# Designing a minibinder against a HicB family antitoxin

The target is a HicB family antitoxin from a bacterial type II toxin-antitoxin system.

Target sequence: MPREYEYTVILEYDEEIDEYAALVPALPGCTSQGKTSEEALANVREAIRGHIEALRQLGREVPVEDRVKVAV

Starting binder sequence: SDELLLIIVKSLFVVLKQIMKQNDIDPKDIKKLKELLKEIKKYRDEKEVDEEQKEKIKEKLKEIKEILEDVQDDEAEILVELIDLVLNQ

A model of the two together, with the target as the first chain:
């Protein structure tokens, strides 16, 4: 198991709640929010940690991201 | 643990919105989900909750789960499993 996990986080401003949403595409359902982008990122870090722990308790594999470069 | 409970509560405000947008959910259930989110909003940014507050949150999570069980969506399925994990603690 990796010592550390690295995930892509998508930050979006949500006008309905006047906050930034942080979404983790590799971890469906793992999201958070904050009044600033910095707060949203800090909150999603904790959400990721808790989500990984929960996946392990459920006996599910923890997704690992990788990067692929493609010449076009 | 209380940490996972609060993490789920915090994430619901984004995840449920996405699930409602991506699925054709009965309008009555959409209204109920929005009411449930409004009722738990005061806990969203809390670092700690007492035992009475935890039971109130768990009651609302159970109601959310019951609506989501009929939704065929990968995010909804995982959210239901996470809620079950917390409810069984």

All structures and binding effects here are predictions from modelled interfaces, not measurements.

## Candidate 1: Ile8→Val, Ser11→Thr and Lys56→Glu

The starting binder is the first template, the best design so far. What happens when its first helix takes Ile8→Val and Ser11→Thr, and its third takes Lys56→Glu?

Result: The candidate is a far poorer predicted binder, with no reliable pose, and is discarded. Of the replaced residues, only Ser11 has a steady target contact, packing against Thr31 and hydrogen-bonding to it through the binder's backbone. A branched threonine might crowd that spot, but the substitutions cannot be separated.

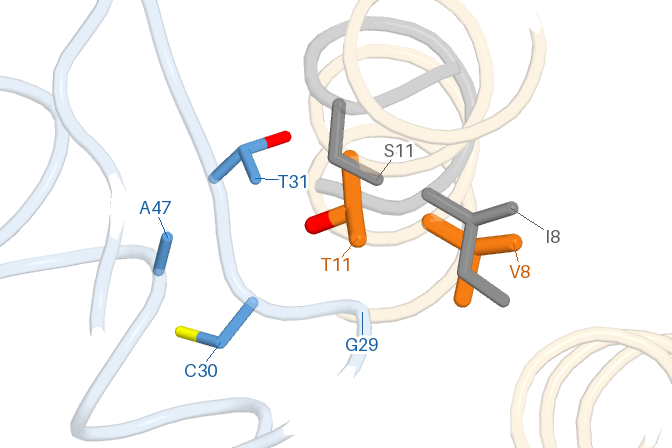
Ser11→Thr and Ile8→Val are overlaid on the template's pose near target Gly29, Cys30, Thr31 and Ala47, with old side chains gray, new ones orange and target residues blue. Each close-up shows one of several predicted models, with close polar atoms joined by dashes; only those that persist from model to model count as bonds in the text.

## Candidate 2: Lys10→Gln, Ser11→His and Glu75→Trp

How does the binder fare with Lys10→Gln and Ser11→His in the first helix and Glu75→Trp in the fourth?

Result: The modelled interface deteriorates sharply, and the template stays. In the template, Lys10 contacts target Gln33 and Asn43, Ser11 meets target Thr31, and Glu75 lies against target Pro28 while hydrogen-bonding to the backbone of target Gly29. The candidate has no dependable pose. The new rings may be too bulky, though no single substitution can be blamed.

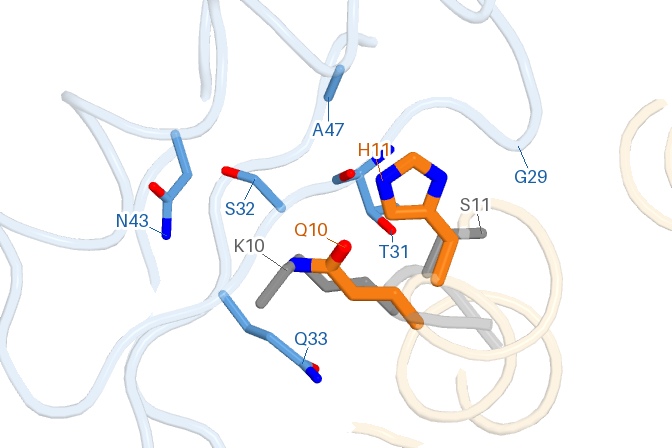
Ser11→His and Lys10→Gln are shown with target Gly29, Thr31, Ser32, Gln33, Asn43 and Ala47.

## Candidate 3: Glu81→Arg

What does reversing a charge in the fourth helix do?

Result: Glu81→Arg is expected to reduce affinity greatly and is dropped. Glu81 rests against target Leu58 and forms a salt bridge with target Arg60. Arginine would bring positive charges together, a plausible reason why no convincing pose emerges.

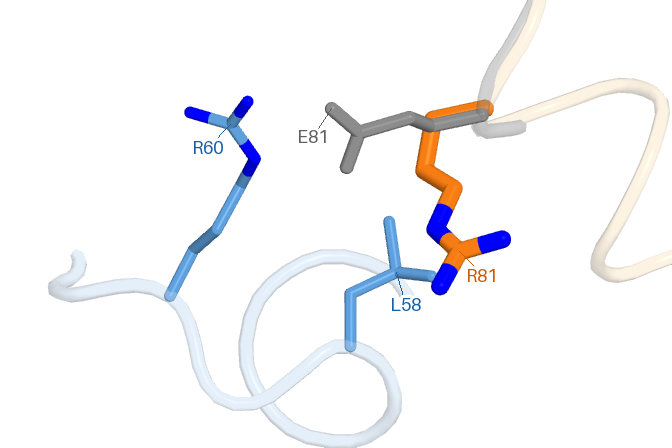
Glu81→Arg is overlaid on the template's pose beside target Leu58 and Arg60.

## Candidate 4: Glu81→Gln

And if the same position becomes neutral?

Result: This is a poorer predicted binder, so Glu81 stays. Gln81 packs against target Leu58 and Arg60, but a hydrogen bond to Arg60 replaces the salt bridge, and binder Lys10 loses touch with target Asn43. Negative ranks above neutral and neutral above positive, suggesting that charge matters here beyond shape.

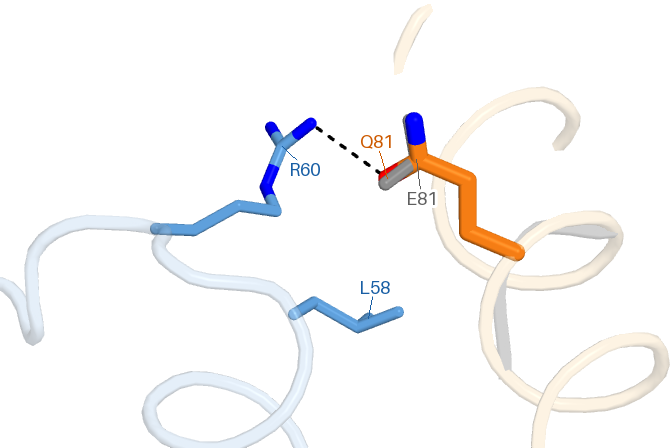
Glu81→Gln is shown with target Leu58 and Arg60.

## Candidate 5: Ser11→Ala

What follows from removing the hydroxyl at position 11?

Result: The modelled interface deteriorates severely, leaving no trustworthy pose, and the template is kept. Ser11's hydrogen bond to target Thr31 uses the binder's backbone, which alanine retains, so that bond alone does not explain the loss. Since alanine is smaller, crowding is unlikely too, and the hydroxyl itself appears to matter.

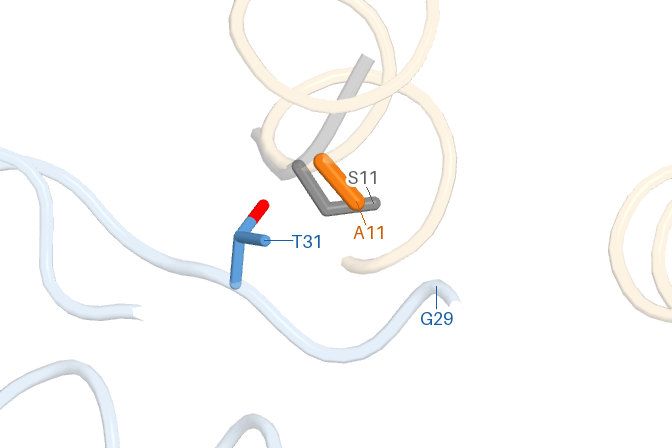
Ser11→Ala is shown with target Gly29 and Thr31.

## Candidate 6: Ile7→Asn

How does a polar side chain fare at position 7 of the first helix?

Result: Ile7→Asn is expected to reduce affinity and is set aside. Ile7 packs against Ala47 on the target's helix, while the asparagine version has no well-defined pose. Losing that nonpolar contact may be costly in this template.

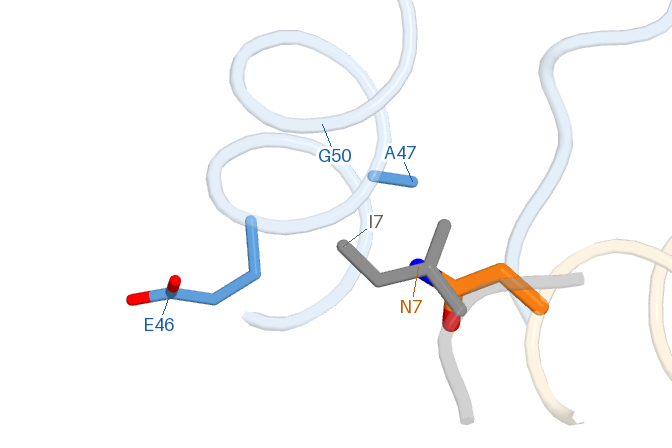
Ile7→Asn is shown with target Glu46, Ala47 and Gly50.

## Candidate 7: Glu3→Phe

What is the effect of an aromatic ring near the start of the first helix?

Result: The modelled interface improves, and this candidate becomes the template. Glu3 sits near the like charge of target Glu46, whereas Phe3 packs against that residue and target Gly50. Glycine has no side chain, leaving room for a ring to lie against the helix. Binder Ile7 also gains contact with target Glu46, although binder Glu81 loses target Leu58. Both reduced repulsion and new packing probably contribute.

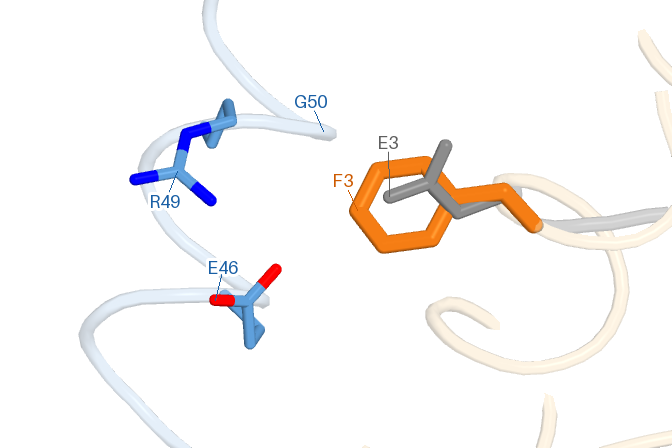
Glu3→Phe is shown with target Glu46, Arg49 and Gly50.

## Candidate 8: Ile7→Asn

With Phe3 in place, what does Ile7→Asn do?

Result: The candidate is again a poorer predicted binder, and Ile7 stays. This time there is a pose, in which Asn7 hydrogen-bonds to the backbone of target Ala47. In this setting the bond apparently fails to repay the loss of isoleucine's packing against target Glu46 and Ala47.

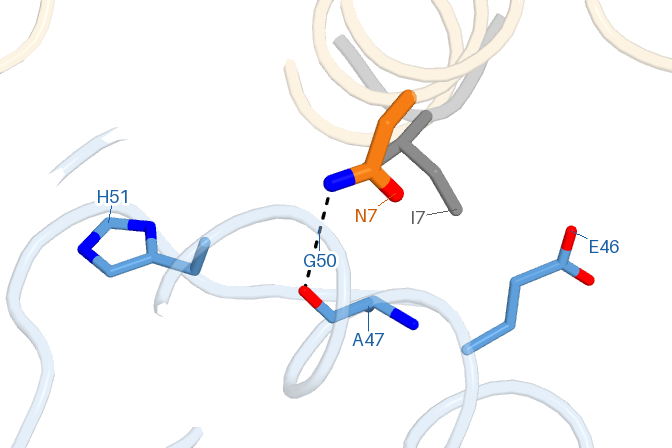
Ile7→Asn is shown with target Glu46, Ala47, Gly50 and His51.

## Candidate 9: Asp45→Lys

How does the binder respond to a charge reversal in the loop after its second helix?

Result: A large reduction in affinity is expected, and the substitution is not kept. Asp45 has no steady target contact, while Lys45 forms a salt bridge with target Glu19, and binder Glu81 regains target Leu58. These contacts do not explain the loss. Binder Arg44 already pairs with that glutamate in the starting design, so another positive partner may add little.

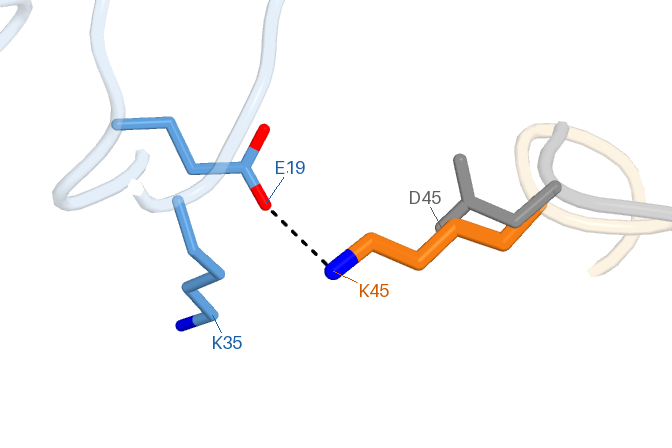
Asp45→Lys is shown with target Glu19 and Lys35.

## Candidate 10: Leu82→Phe

What comes of a larger hydrophobic side chain in the fourth helix?

Result: Predicted binding is essentially unchanged, so the template stands. Leu82 only grazes target His51, Ala54 and Leu58, whereas Phe82 packs against them and reaches target Leu55. There seems to be room for the ring, but filling it brings no clear benefit.

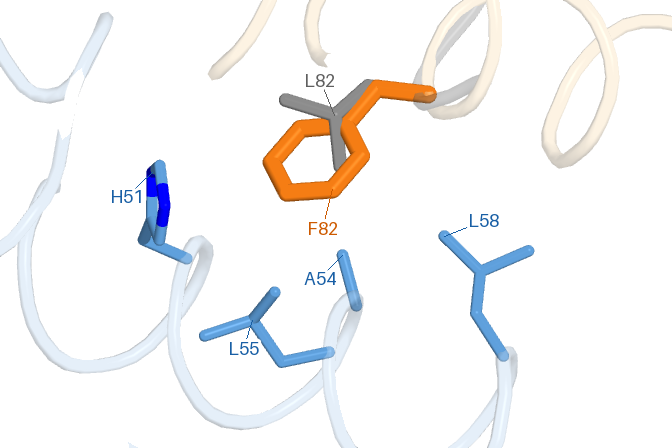
Leu82→Phe is shown with target His51, Ala54, Leu55 and Leu58.

## Candidate 11: Val15→Ala

What happens when position 15 in the first helix shrinks?

Result: Val15→Ala is expected to enhance affinity greatly and gives the new template. Val15 packs against target Gly29, while Ala15 hydrogen-bonds through its backbone to target Thr31. Binder Ser11 gains a hydrogen bond to the backbone of that threonine, and binder Leu4 shifts from target Ala54 to Gly50 and Glu53. The smaller side chain probably lets the helix settle closer to the target's strand.

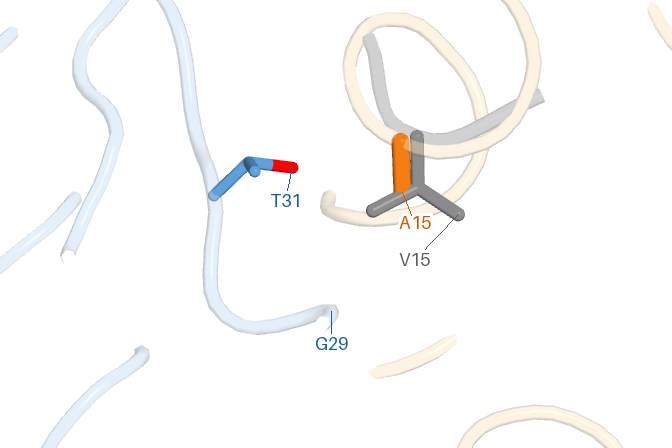
Val15→Ala is shown with target Gly29 and Thr31.

## Candidate 12: Ser11→Leu, Leu82→Pro and Leu85→Val

What is the joint effect of Ser11→Leu in the first helix and Leu82→Pro and Leu85→Val in the fourth?

Result: This is a much poorer predicted binder, without a credible pose, and it is discarded. Leucine lacks the hydroxyl that Ser11 can offer the backbone of target Thr31. Proline tends to disrupt helices, and valine shortens a side chain that covers target Ala54, Gln57 and Leu58. Any of these could contribute.

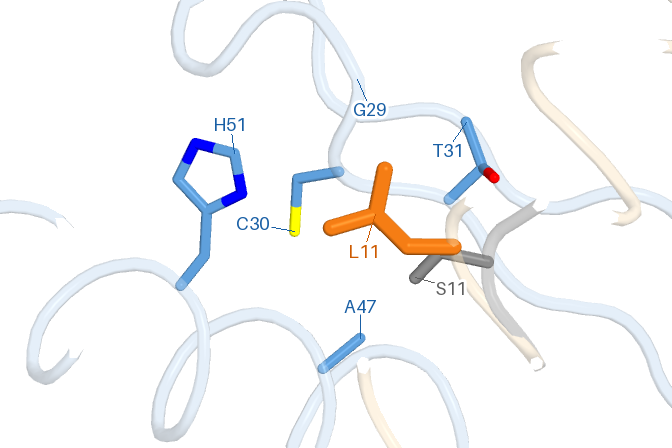
Ser11→Leu is overlaid on the template's pose near target Gly29, Cys30, Thr31, Ala47 and His51.

## Candidate 13: Asp74→Glu

Does lengthening an acidic side chain in the fourth helix matter?

Result: The modelled interface is about as good as before, and Asp74 stays. Glu74 reaches target Pro28, where aspartate has no steady contact. Meanwhile binder Leu4 trades target Glu53 for Ala54, and binder Ile78 loses target Arg60. The gains and losses may simply cancel.

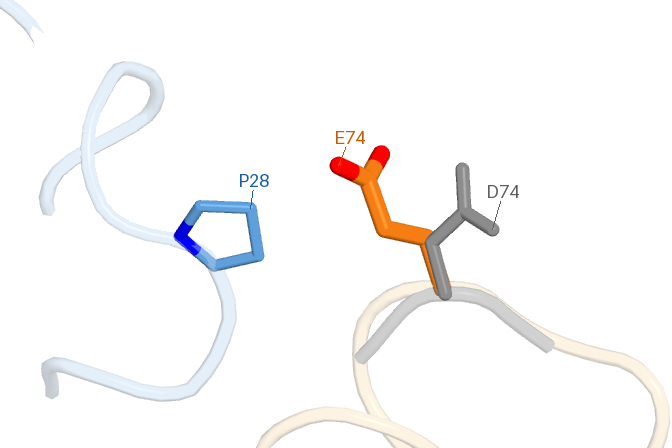
Asp74→Glu is shown with target Pro28.

## Candidate 14: Leu4→Thr

How does a smaller, more polar residue fare at position 4?

Result: The modelled interface deteriorates, so Leu4 is retained. Leucine packs against target Gly50 and Glu53, but threonine makes no lasting contact, probably because it is too short. Binder Lys10 also loses target Asn43, and new packing between binder Glu81 and target Arg60 does not appear to compensate.

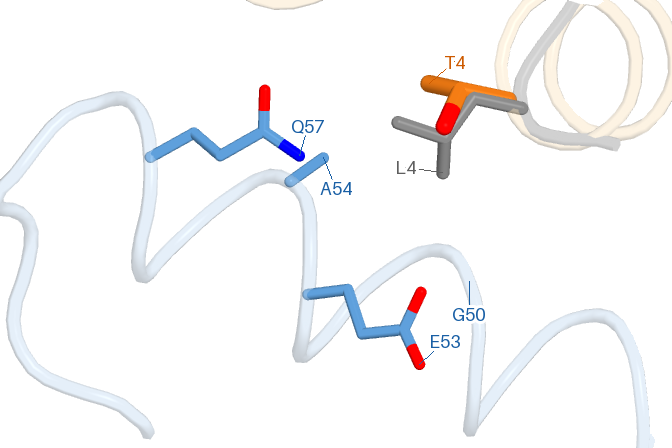
Leu4→Thr is shown with target Gly50, Glu53, Ala54 and Gln57.

## Candidate 15: Ile7→Asn, Glu75→Ala and Leu82→Ile

What happens when Ile7→Asn is combined with Glu75→Ala and Leu82→Ile in the fourth helix?

Result: The candidate is a better predicted binder and becomes the template. Asn7 exchanges isoleucine's packing for a hydrogen bond to the backbone of target Glu46. Ala75 keeps the contact with target Pro28, and Ile82 packs against target Ala54, which leucine only brushes. Binder Phe3, Ala15 and Asp74 gain contacts with target Arg49, Gly29 and Pro28, respectively.

No substitution can take the credit alone. Asn7 is unfavorable by itself in earlier templates, so it either suits the new surroundings, which include Ala15, or has its cost outweighed by the other substitutions.

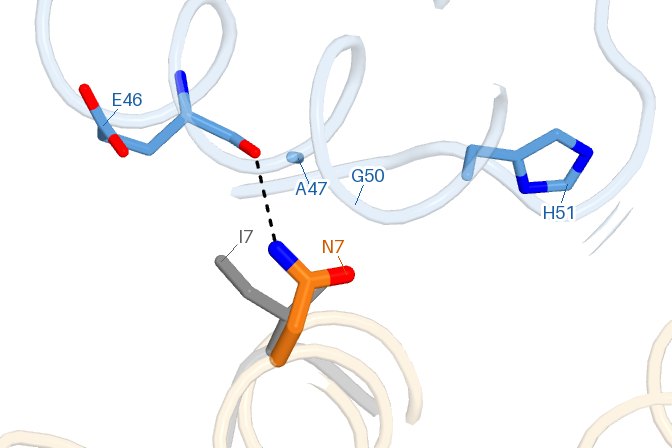
Ile7→Asn is shown with target Glu46, Ala47, Gly50 and His51.

## Candidate 16: Ala75→Ser

What does adding a hydroxyl at position 75 do?

Result: Expected affinity stays about level, and the template keeps Ala75. Ser75 preserves the packing against target Pro28 and adds a hydrogen bond to the backbone of target Gly29. That bond may only repay the cost of taking the hydroxyl out of water.

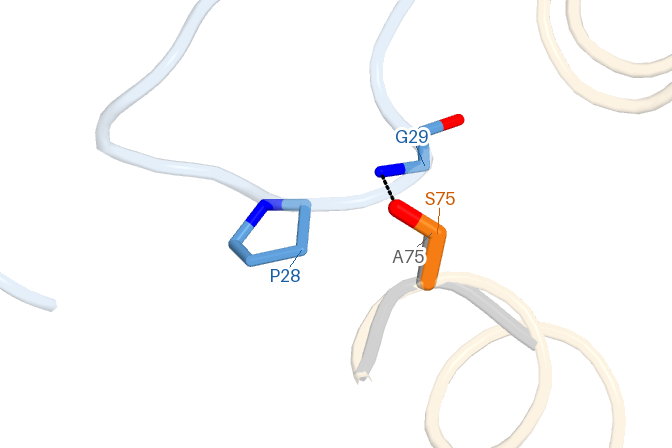
Ala75→Ser is shown with target Pro28 and Gly29.

## The final design

Candidate 15 is the best overall, carrying Glu3→Phe, Ile7→Asn, Val15→Ala, Glu75→Ala and Leu82→Ile. It is a far better predicted binder than the starting design, and its interface is modelled with confidence.

Final binder sequence: SDFLLLNIVKSLFVALKQIMKQNDIDPKDIKKLKELLKEIKKYRDEKEVDEEQKEKIKEKLKEIKEILEDVQDDAAEILVEIIDLVLNQ

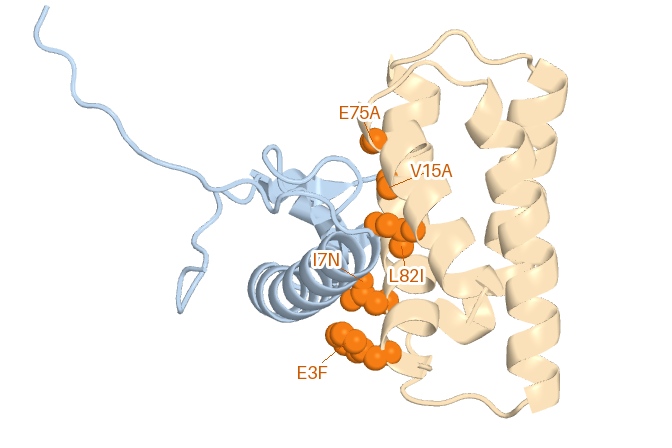
The final complex has the target in pale blue and the binder in pale orange, with side chains that differ from the start as orange spheres.

## What the predictions favor

The binder's first helix carries much of the interface. Facing target Thr31, the predictions favor serine at position 11 and a small alanine at 15. Against the target's helix around Gly50, they favor an aromatic Phe3 and the hydrophobic reach of Leu4. Position 7 depends on context, with asparagine succeeding only in combination.

The fourth helix does best with a negative charge at 81, opposite target Arg60. Alanine and serine serve equally at 75, and extra bulk at 82 brings no clear gain. Binder Leu85 covers target Ala54, Gln57 and Leu58, binder Val14 packs against the target's strands, binder Lys17 pairs with target Asp14 and Glu16, and binder Arg44 pairs with target Glu19, though none of these is tested alone.

The predictions argue against replacing binder Ser11, putting threonine at 4 or lysine at 45, neutralizing or reversing Glu81, and leaving an acid near target Glu46. An added contact does not by itself make a better predicted binder.